A minibinder against Paraburkholderia UDP-glucose 4-epimerase

The target is UDP-glucose 4-epimerase from Paraburkholderia, possibly a single domain of it: MTLKGTVDSDTWIVEAVTSPAPQGGFSCHIAIRQRAPEQAVCHAFDHHRTFVTETAAMLDGLREGMLWIDLMNRHAFHVQR

The starting design is a 72-residue minibinder: SNNYRELLTRNSPNEASAIVVMTLGGEPVYYRVTFVYDEDDDVEEVTMRLVDEDDVNLSDVVPFEDVDFLAQ

The two are predicted to dock like this:
């Protein structure tokens, strides 16, 4: 069974899907894409931890995606040209 | 432990939501977390949507660290 999750904001979309981890428990794969015209995936990763439940994996995966977005927003201000 | 079930609003037989706060960049950010359930009452989808702080009743907010209790 897989759990699907999303975070939708003005600029970014976080999409996440859980799966059974090879070592036991559940892992989460996170993809972050920009809402802009191309909507290409800008960053994708697997959560570094596994969890006992799919819901825990999903929620922490979405949190990690939101942390990435926060870093990107701060970086975007520093890269003003 | 906190009784976060009272903070979960049932929107329909298969959907419920709550307001969750997390700290991003040292500032509070608020999301409506929505759980969608299948016919067996298992969660099949989770969505989070940014919410304006002005629309939030702060006494009803769940810390993100405790959100797992909402899904039980």
């Amino acid at each position: 069974m897989t759990l699907k999750g999303t975070v939708d904001s003005d600029t970014w979309i976080v999409e996440a899907v859980t799966s059974p981890a090879p070592q036991g428990g559940f892992s989460c794969h996170i993809a972050i894409r920009q809402r802009a015209p191309e909507q290409a995936v800008c960053h994708a990763f697997d959560h570094h931890r596994t969890f006992v439940t799919e819901t825990a994996a999903m929620l922490d995966g979405l949190r990690e995606g939101m942390l990435w977005i926060d870093l990107m927003n701060r970086h975007a201000f520093h890269v003003q040209r | 432990s906190n009784n976060y079930r009272e903070l979960l609003t049932r929107n329909s037989p298969n959907e419920a939501s709550a307001i969750v706060v997390m700290t991003l960049g040292g500032e509070p950010v608020y999301y409506r977390v929505t759980f969608v359930y299948d016919e067996d009452d298992d969660v099949e989808e989770v969505t989070m949507r940014l919410v304006d702080e002005d629309d939030v009743n702060l006494s009803d907010v769940v810390p993100f660290e405790d959100v797992d209790f909402l899904a039980q």

The site combines a strand near the target's N terminus with a helical face running from Thr55 to Asp70. The binder's fourth strand pairs with the target strand through the backbones of Val46 and Met48, whose side chains meet target Leu3, Val7, Met58, Leu62 and Met66. Binder Met22, Leu24 and Tyr31 surround target Met66, while the binder's helix lies against target Thr55, Ala56, Leu59 and Arg63. All structures and outcomes here are a model's predictions, plausible but untested by experiment.

Each mutant is built from and compared with the working design, initially the starting sequence. The first, N14T, ranks about the same and is not kept. Neither side chain at this binder loop position steadily touches the target. A backbone hydrogen bond appears between binder Glu44 and target Lys4, without evident benefit.

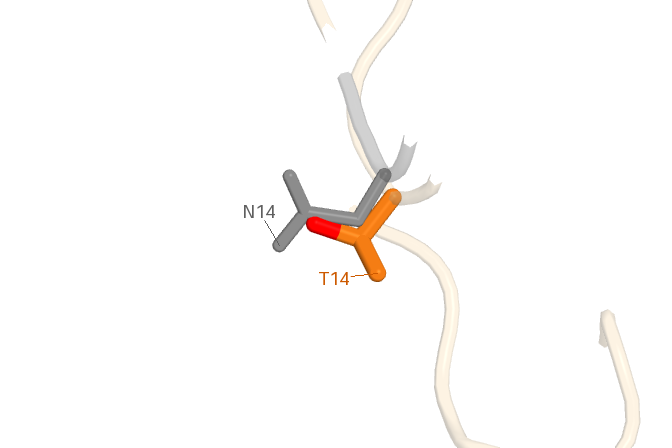
N14T, with no target residue near enough to draw; close-ups show old side chains in gray, new ones in orange and target residues in blue. Here and below, any dashes link polar atoms that lie close in one sampled model; a bond that most other predictions lack is treated as absent in the text.

Combining D42N, E44L and E45Y leaves the ranking essentially unchanged. Binder Tyr45 rests against target Lys4, which the glutamate only grazed, while position 44 remains marginal and 42 stays clear. Elsewhere, binder Leu24 and Gly25 lose their contacts with target Asp70, perhaps cancelling the gain.

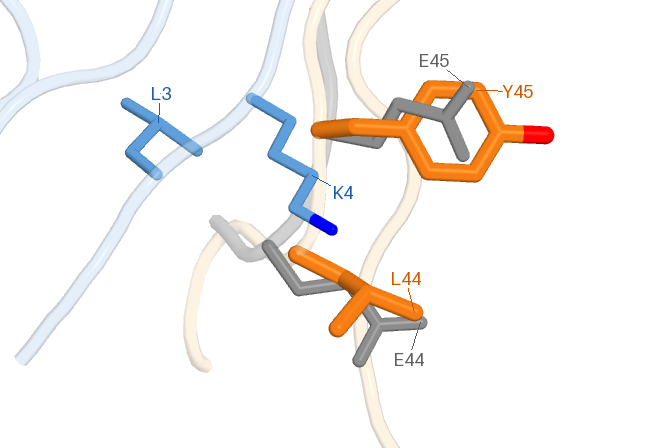
E45Y and E44L beside target Leu3 and Lys4.

The mutant with L24M and E44W ranks worse. Binder Leu24 had fitted against target Met66, Leu67 and Asp70, and Glu44 lay at the fringe; now the binder cannot be placed reliably. A flexible methionine may fit the helix less well, but the bulky tryptophan could also be responsible.

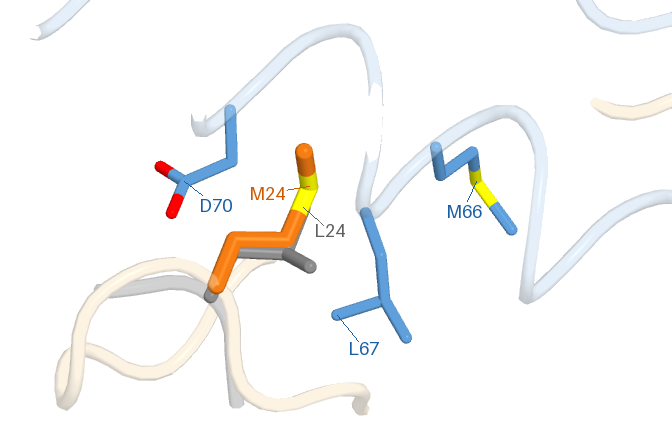
L24M overlaid on the earlier pose, with target Met66, Leu67 and Asp70.

Together, M22I, E45L and A71V are predicted to destabilize the complex. Binder Met22 had covered target Arg63 and Met66, and binder Ala71 had met target Thr55, with position 45 contributing little. Branching close to the backbone might crowd either contact, although the mutant's placement is too uncertain to tell.

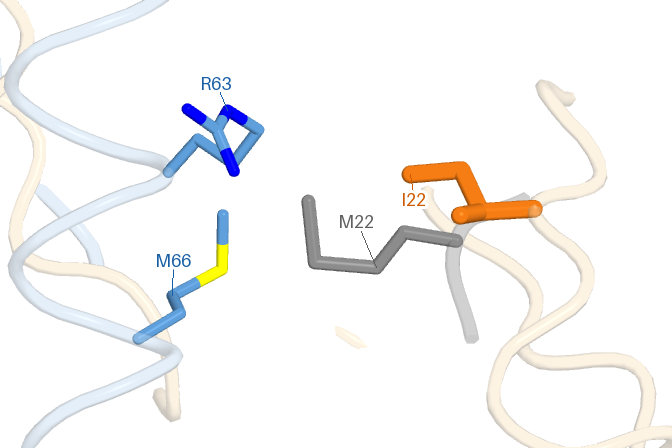
M22I overlaid on the earlier pose, with target Arg63 and Met66.

L50N makes no appreciable difference to the ranking. Asparagine, like leucine, only brushes target Asp8. Binder Arg49 gains a salt bridge to that aspartate, while binder Leu24 slips off target Met66.

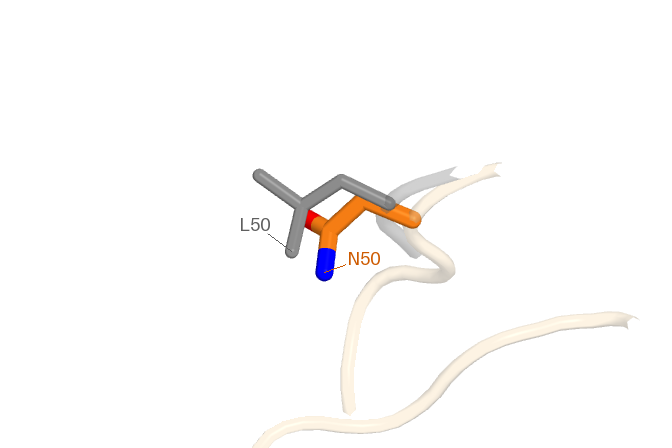
L50N, with no target residue near enough to draw.

With L24Y and Y31K, the modelled interface deteriorates, and no dependable arrangement emerges. Both original side chains touched target Met66. A larger ring or a charged amine could be hard to accommodate at this nonpolar patch, but their effects cannot be separated.

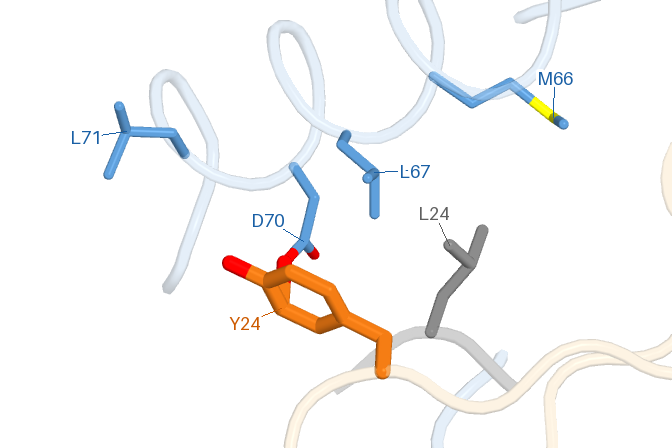
L24Y with target Met66, Leu67, Asp70 and Leu71.

The pair D42G and M48S ranks far worse. Binder Met48 had reached target Val7, Leu62 and Met66, whereas binder Asp42 had no lasting contact. The model no longer settles on a complex, probably because small, polar serine leaves a hydrophobic space unfilled, though a looser loop may contribute.

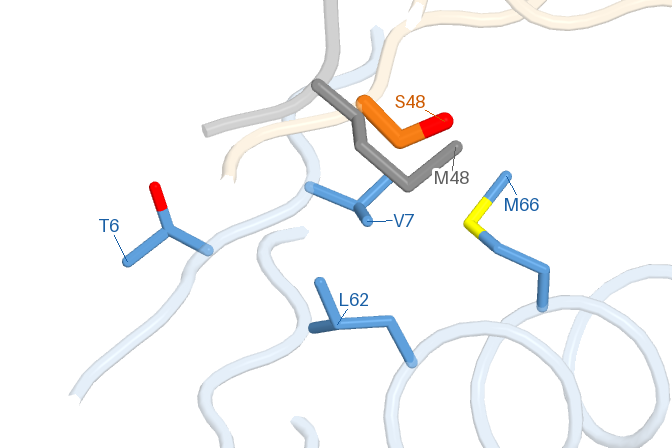
M48S with target Thr6, Val7, Leu62 and Met66.

E44V ranks level with the working design, which is still the starting sequence. Valine skims target Leu3 and Lys4 just as glutamate does, so a nonpolar side chain seems to gain little here. Binder Tyr31 also loses touch with target Val7.

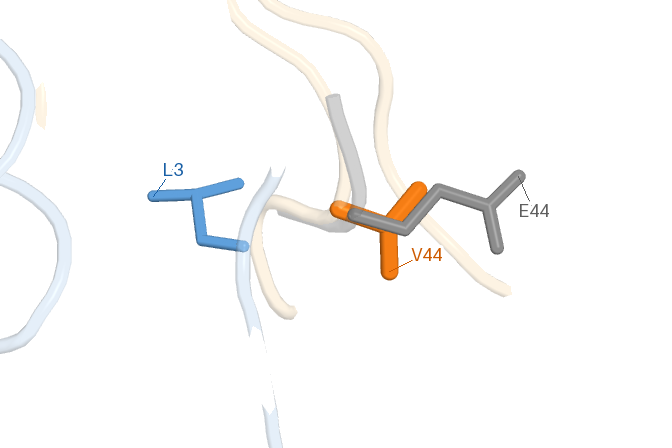
E44V beside target Leu3.

Y31L is predicted to stabilize the complex and is carried forward. Tyrosine touched target Val7 and Met66, and leucine keeps only Met66. Added contact therefore does not explain the gain; a compact aliphatic group may simply sit more comfortably against the methionine.

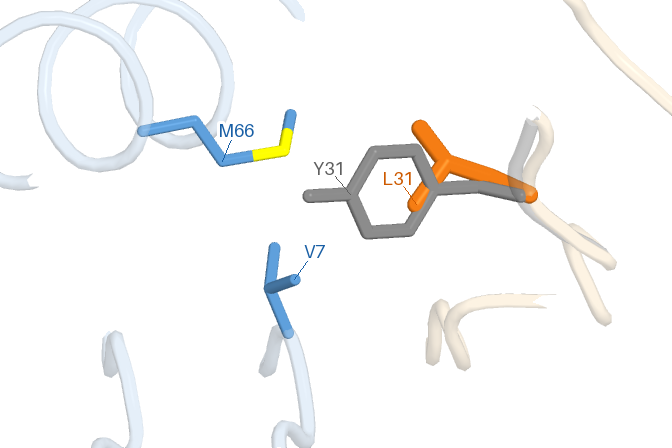
Y31L with target Val7 and Met66.

Under P13D, D68S and A71D, the modelled interface holds steady, and the changes are dropped. Binder Asp71 replaces alanine's packing against target Thr55 with a hydrogen bond. Binder position 68 gives up target Ala56 and scarcely reaches Leu59, while position 13 remains out of contact. Gain and loss may balance.

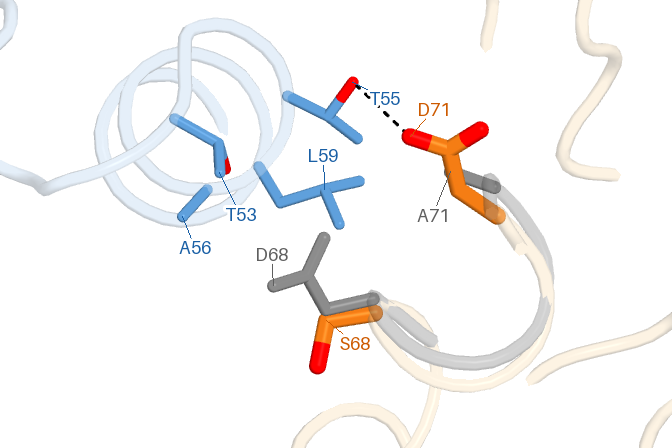
D68S and A71D with target Thr53, Thr55, Ala56 and Leu59.

The mutant carrying M22L and R49K ranks better and becomes the working design. Leucine preserves methionine's contacts with target Arg63 and Met66, while lysine loses the salt bridge that arginine had formed with target Asp8. The less flexible leucine may provide similar packing at a lower entropic cost, but neither change is tested alone.

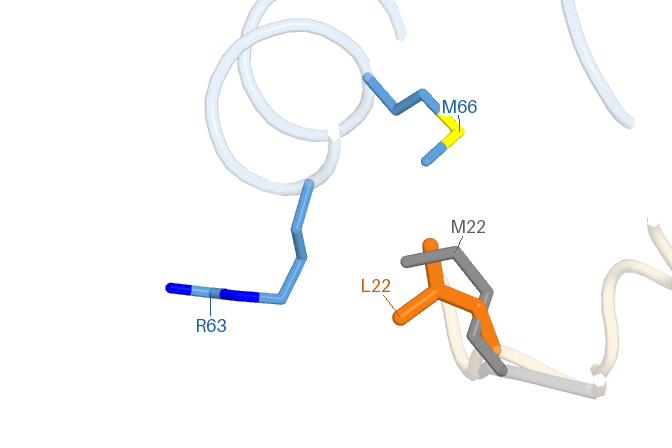
M22L with target Arg63 and Met66.

V46S is predicted to destabilize the complex severely. Valine nestled against target Leu3 and Met58 while its backbone bonded to target Lys4 and Thr6; with serine, the binder's position becomes uncertain. Serine is more polar and less inclined to form a strand, so it probably undermines packing and pairing together.

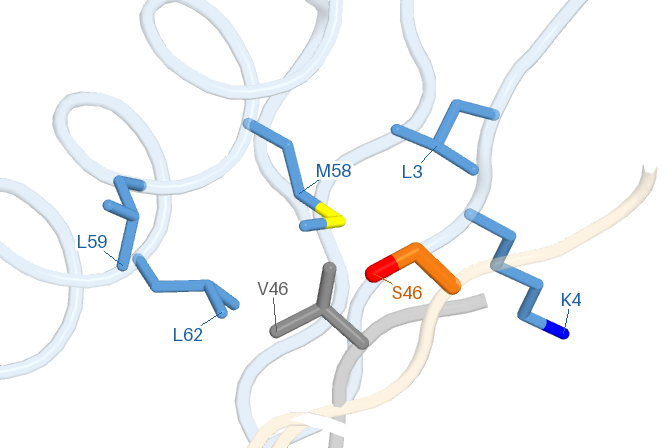
V46S with target Leu3, Lys4, Met58, Leu59 and Leu62.

When M48L accompanies L50E, the modelled interface deteriorates sharply. Binder Leu48 retains the backbone bonds to target Thr6 and Asp8 and the contacts with Val7 and Leu62. Binder Leu50, which in the working design now lies against target Ser9 and Phe77, gives way to a glutamate that merely approaches target Asp8. Binder Asp68 also loses target Leu59. Lost packing and repulsion between carboxylates are plausible causes, although a poorer fit at position 48 cannot be excluded.

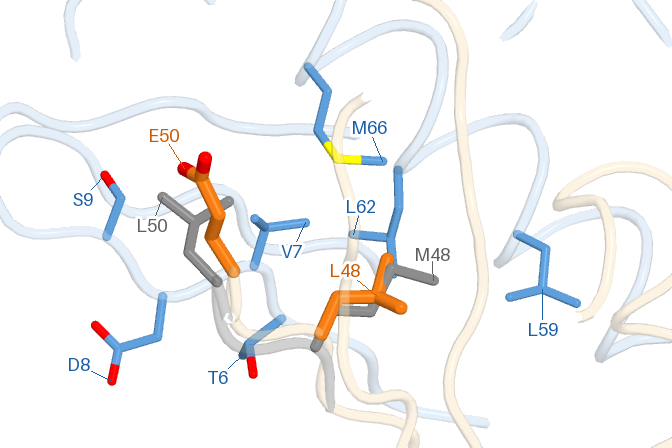
M48L and L50E with target Thr6, Val7, Asp8, Ser9 and Leu62.

With V20A, F64Y and A71L, the modelled interface improves, and all three join the working design. Binder Tyr64 keeps the ring's contacts with target Leu59, Arg63 and Met66 and adds a hydrogen bond to the Leu59 backbone. Binder Leu71 offers target Thr55 a larger nonpolar surface, and binder Asp68 trades contact with target Ala56 for a hydrogen bond to Thr55. Binder position 20 stays outside the interface. The new hydrogen bonds may explain the gain, but the credit belongs to the set.

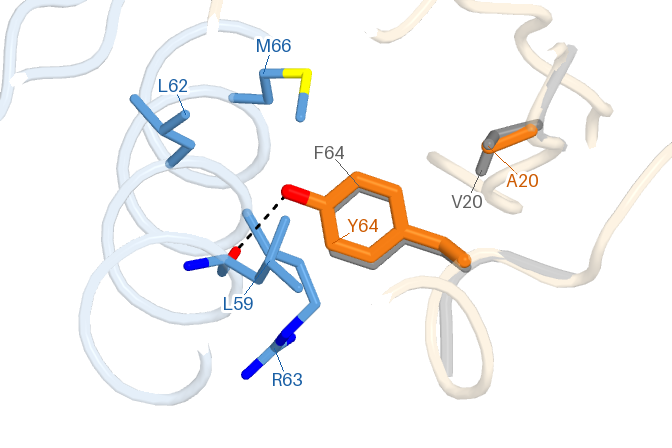
F64Y and V20A with target Leu59, Leu62, Arg63 and Met66.

D54A leaves the ranking much as it was and is not adopted. This binder loop position engages the target neither before nor after, so its charge appears unimportant.

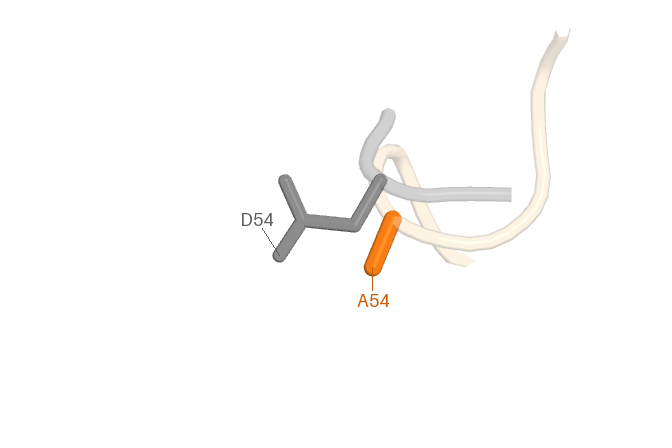
D54A, with no target residue near enough to draw.

The combination of N11E, T23E and L50Q ranks about equal to the working design and is set aside. Binder positions 11 and 23 make no persistent contact. Binder Gln50 stays against target Phe77, as leucine did, and adds a hydrogen bond to its backbone, which may only repay the cost of removing water from the amide.

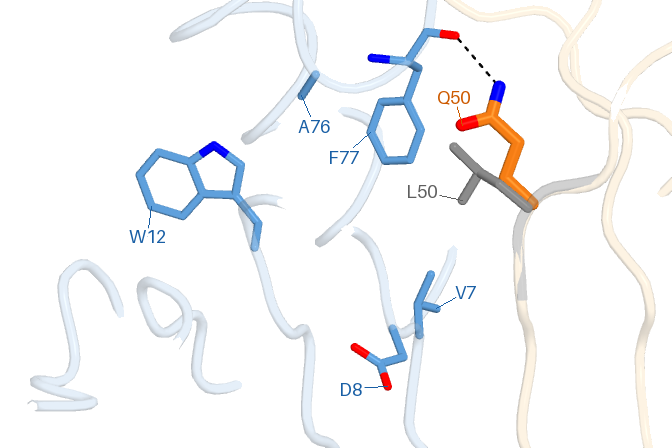
L50Q with target Val7, Asp8, Trp12, Ala76 and Phe77.

S59G ranks far worse and yields no trustworthy placement. Binder Ser59 sits in a loop without steady target contact, so the contacts offer no explanation. Glycine may loosen the binder's own fold.

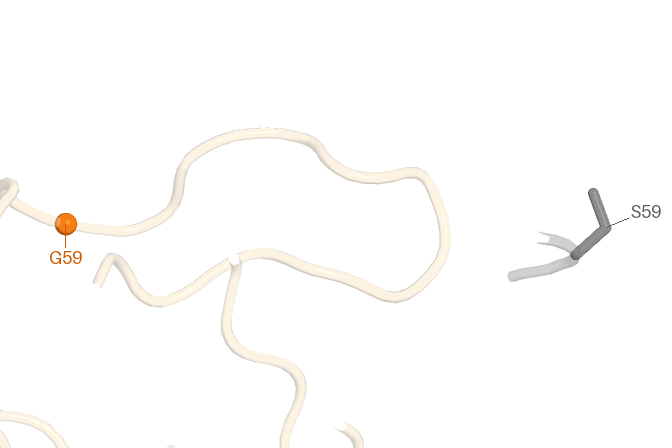
S59G overlaid on the earlier pose, with no target residue near enough to draw.

The best design overall carries V20A, M22L, Y31L, R49K, F64Y and A71L, and ranks far better than the start: SNNYRELLTRNSPNEASAIAVLTLGGEPVYLRVTFVYDEDDDVEEVTMKLVDEDDVNLSDVVPYEDVDFLLQ

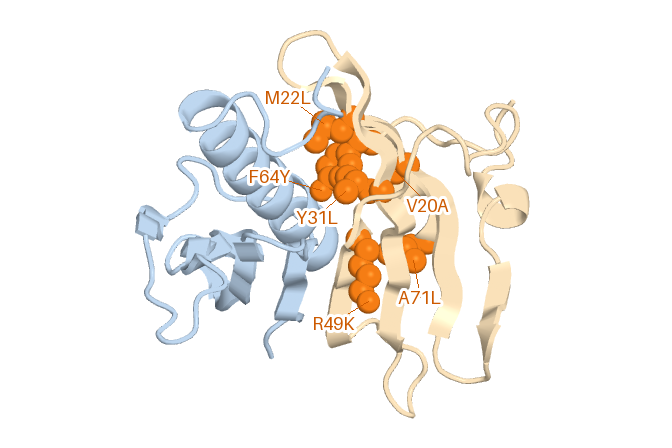
The final complex, with the target pale blue, the binder pale orange and side chains that differ from the start as orange spheres.

The predictions favor a binder that pairs a strand with the backbone of target Lys4, Thr6 and Asp8 and supports it with hydrophobic side chains: valine at 46 against target Leu3 and Met58, and methionine at 48 against target Val7 and Leu62. Around target Met66 they favor leucines at binder positions 22, 24 and 31, with the backbone of binder Gly25 bonding to target Asp70 and Arg74. Binder Leu24, Val29 and Leu50 cover target Phe77. On the binder's helix, the preferred combination sets Tyr64 against target Leu59, and Asp68 and Leu71 against target Thr55.

The predictions disfavor serine at binder position 46 and glycine at 59. Less certainly, because the evidence comes from combined changes, they argue against replacing Leu24 or Met48, and against isoleucine at 22, lysine at 31 or glutamate at 50, where neutral amides are tolerated. Extra polar contacts at the rim bring no dependable reward, so preserving the paired strand and its nonpolar surroundings appears to come first.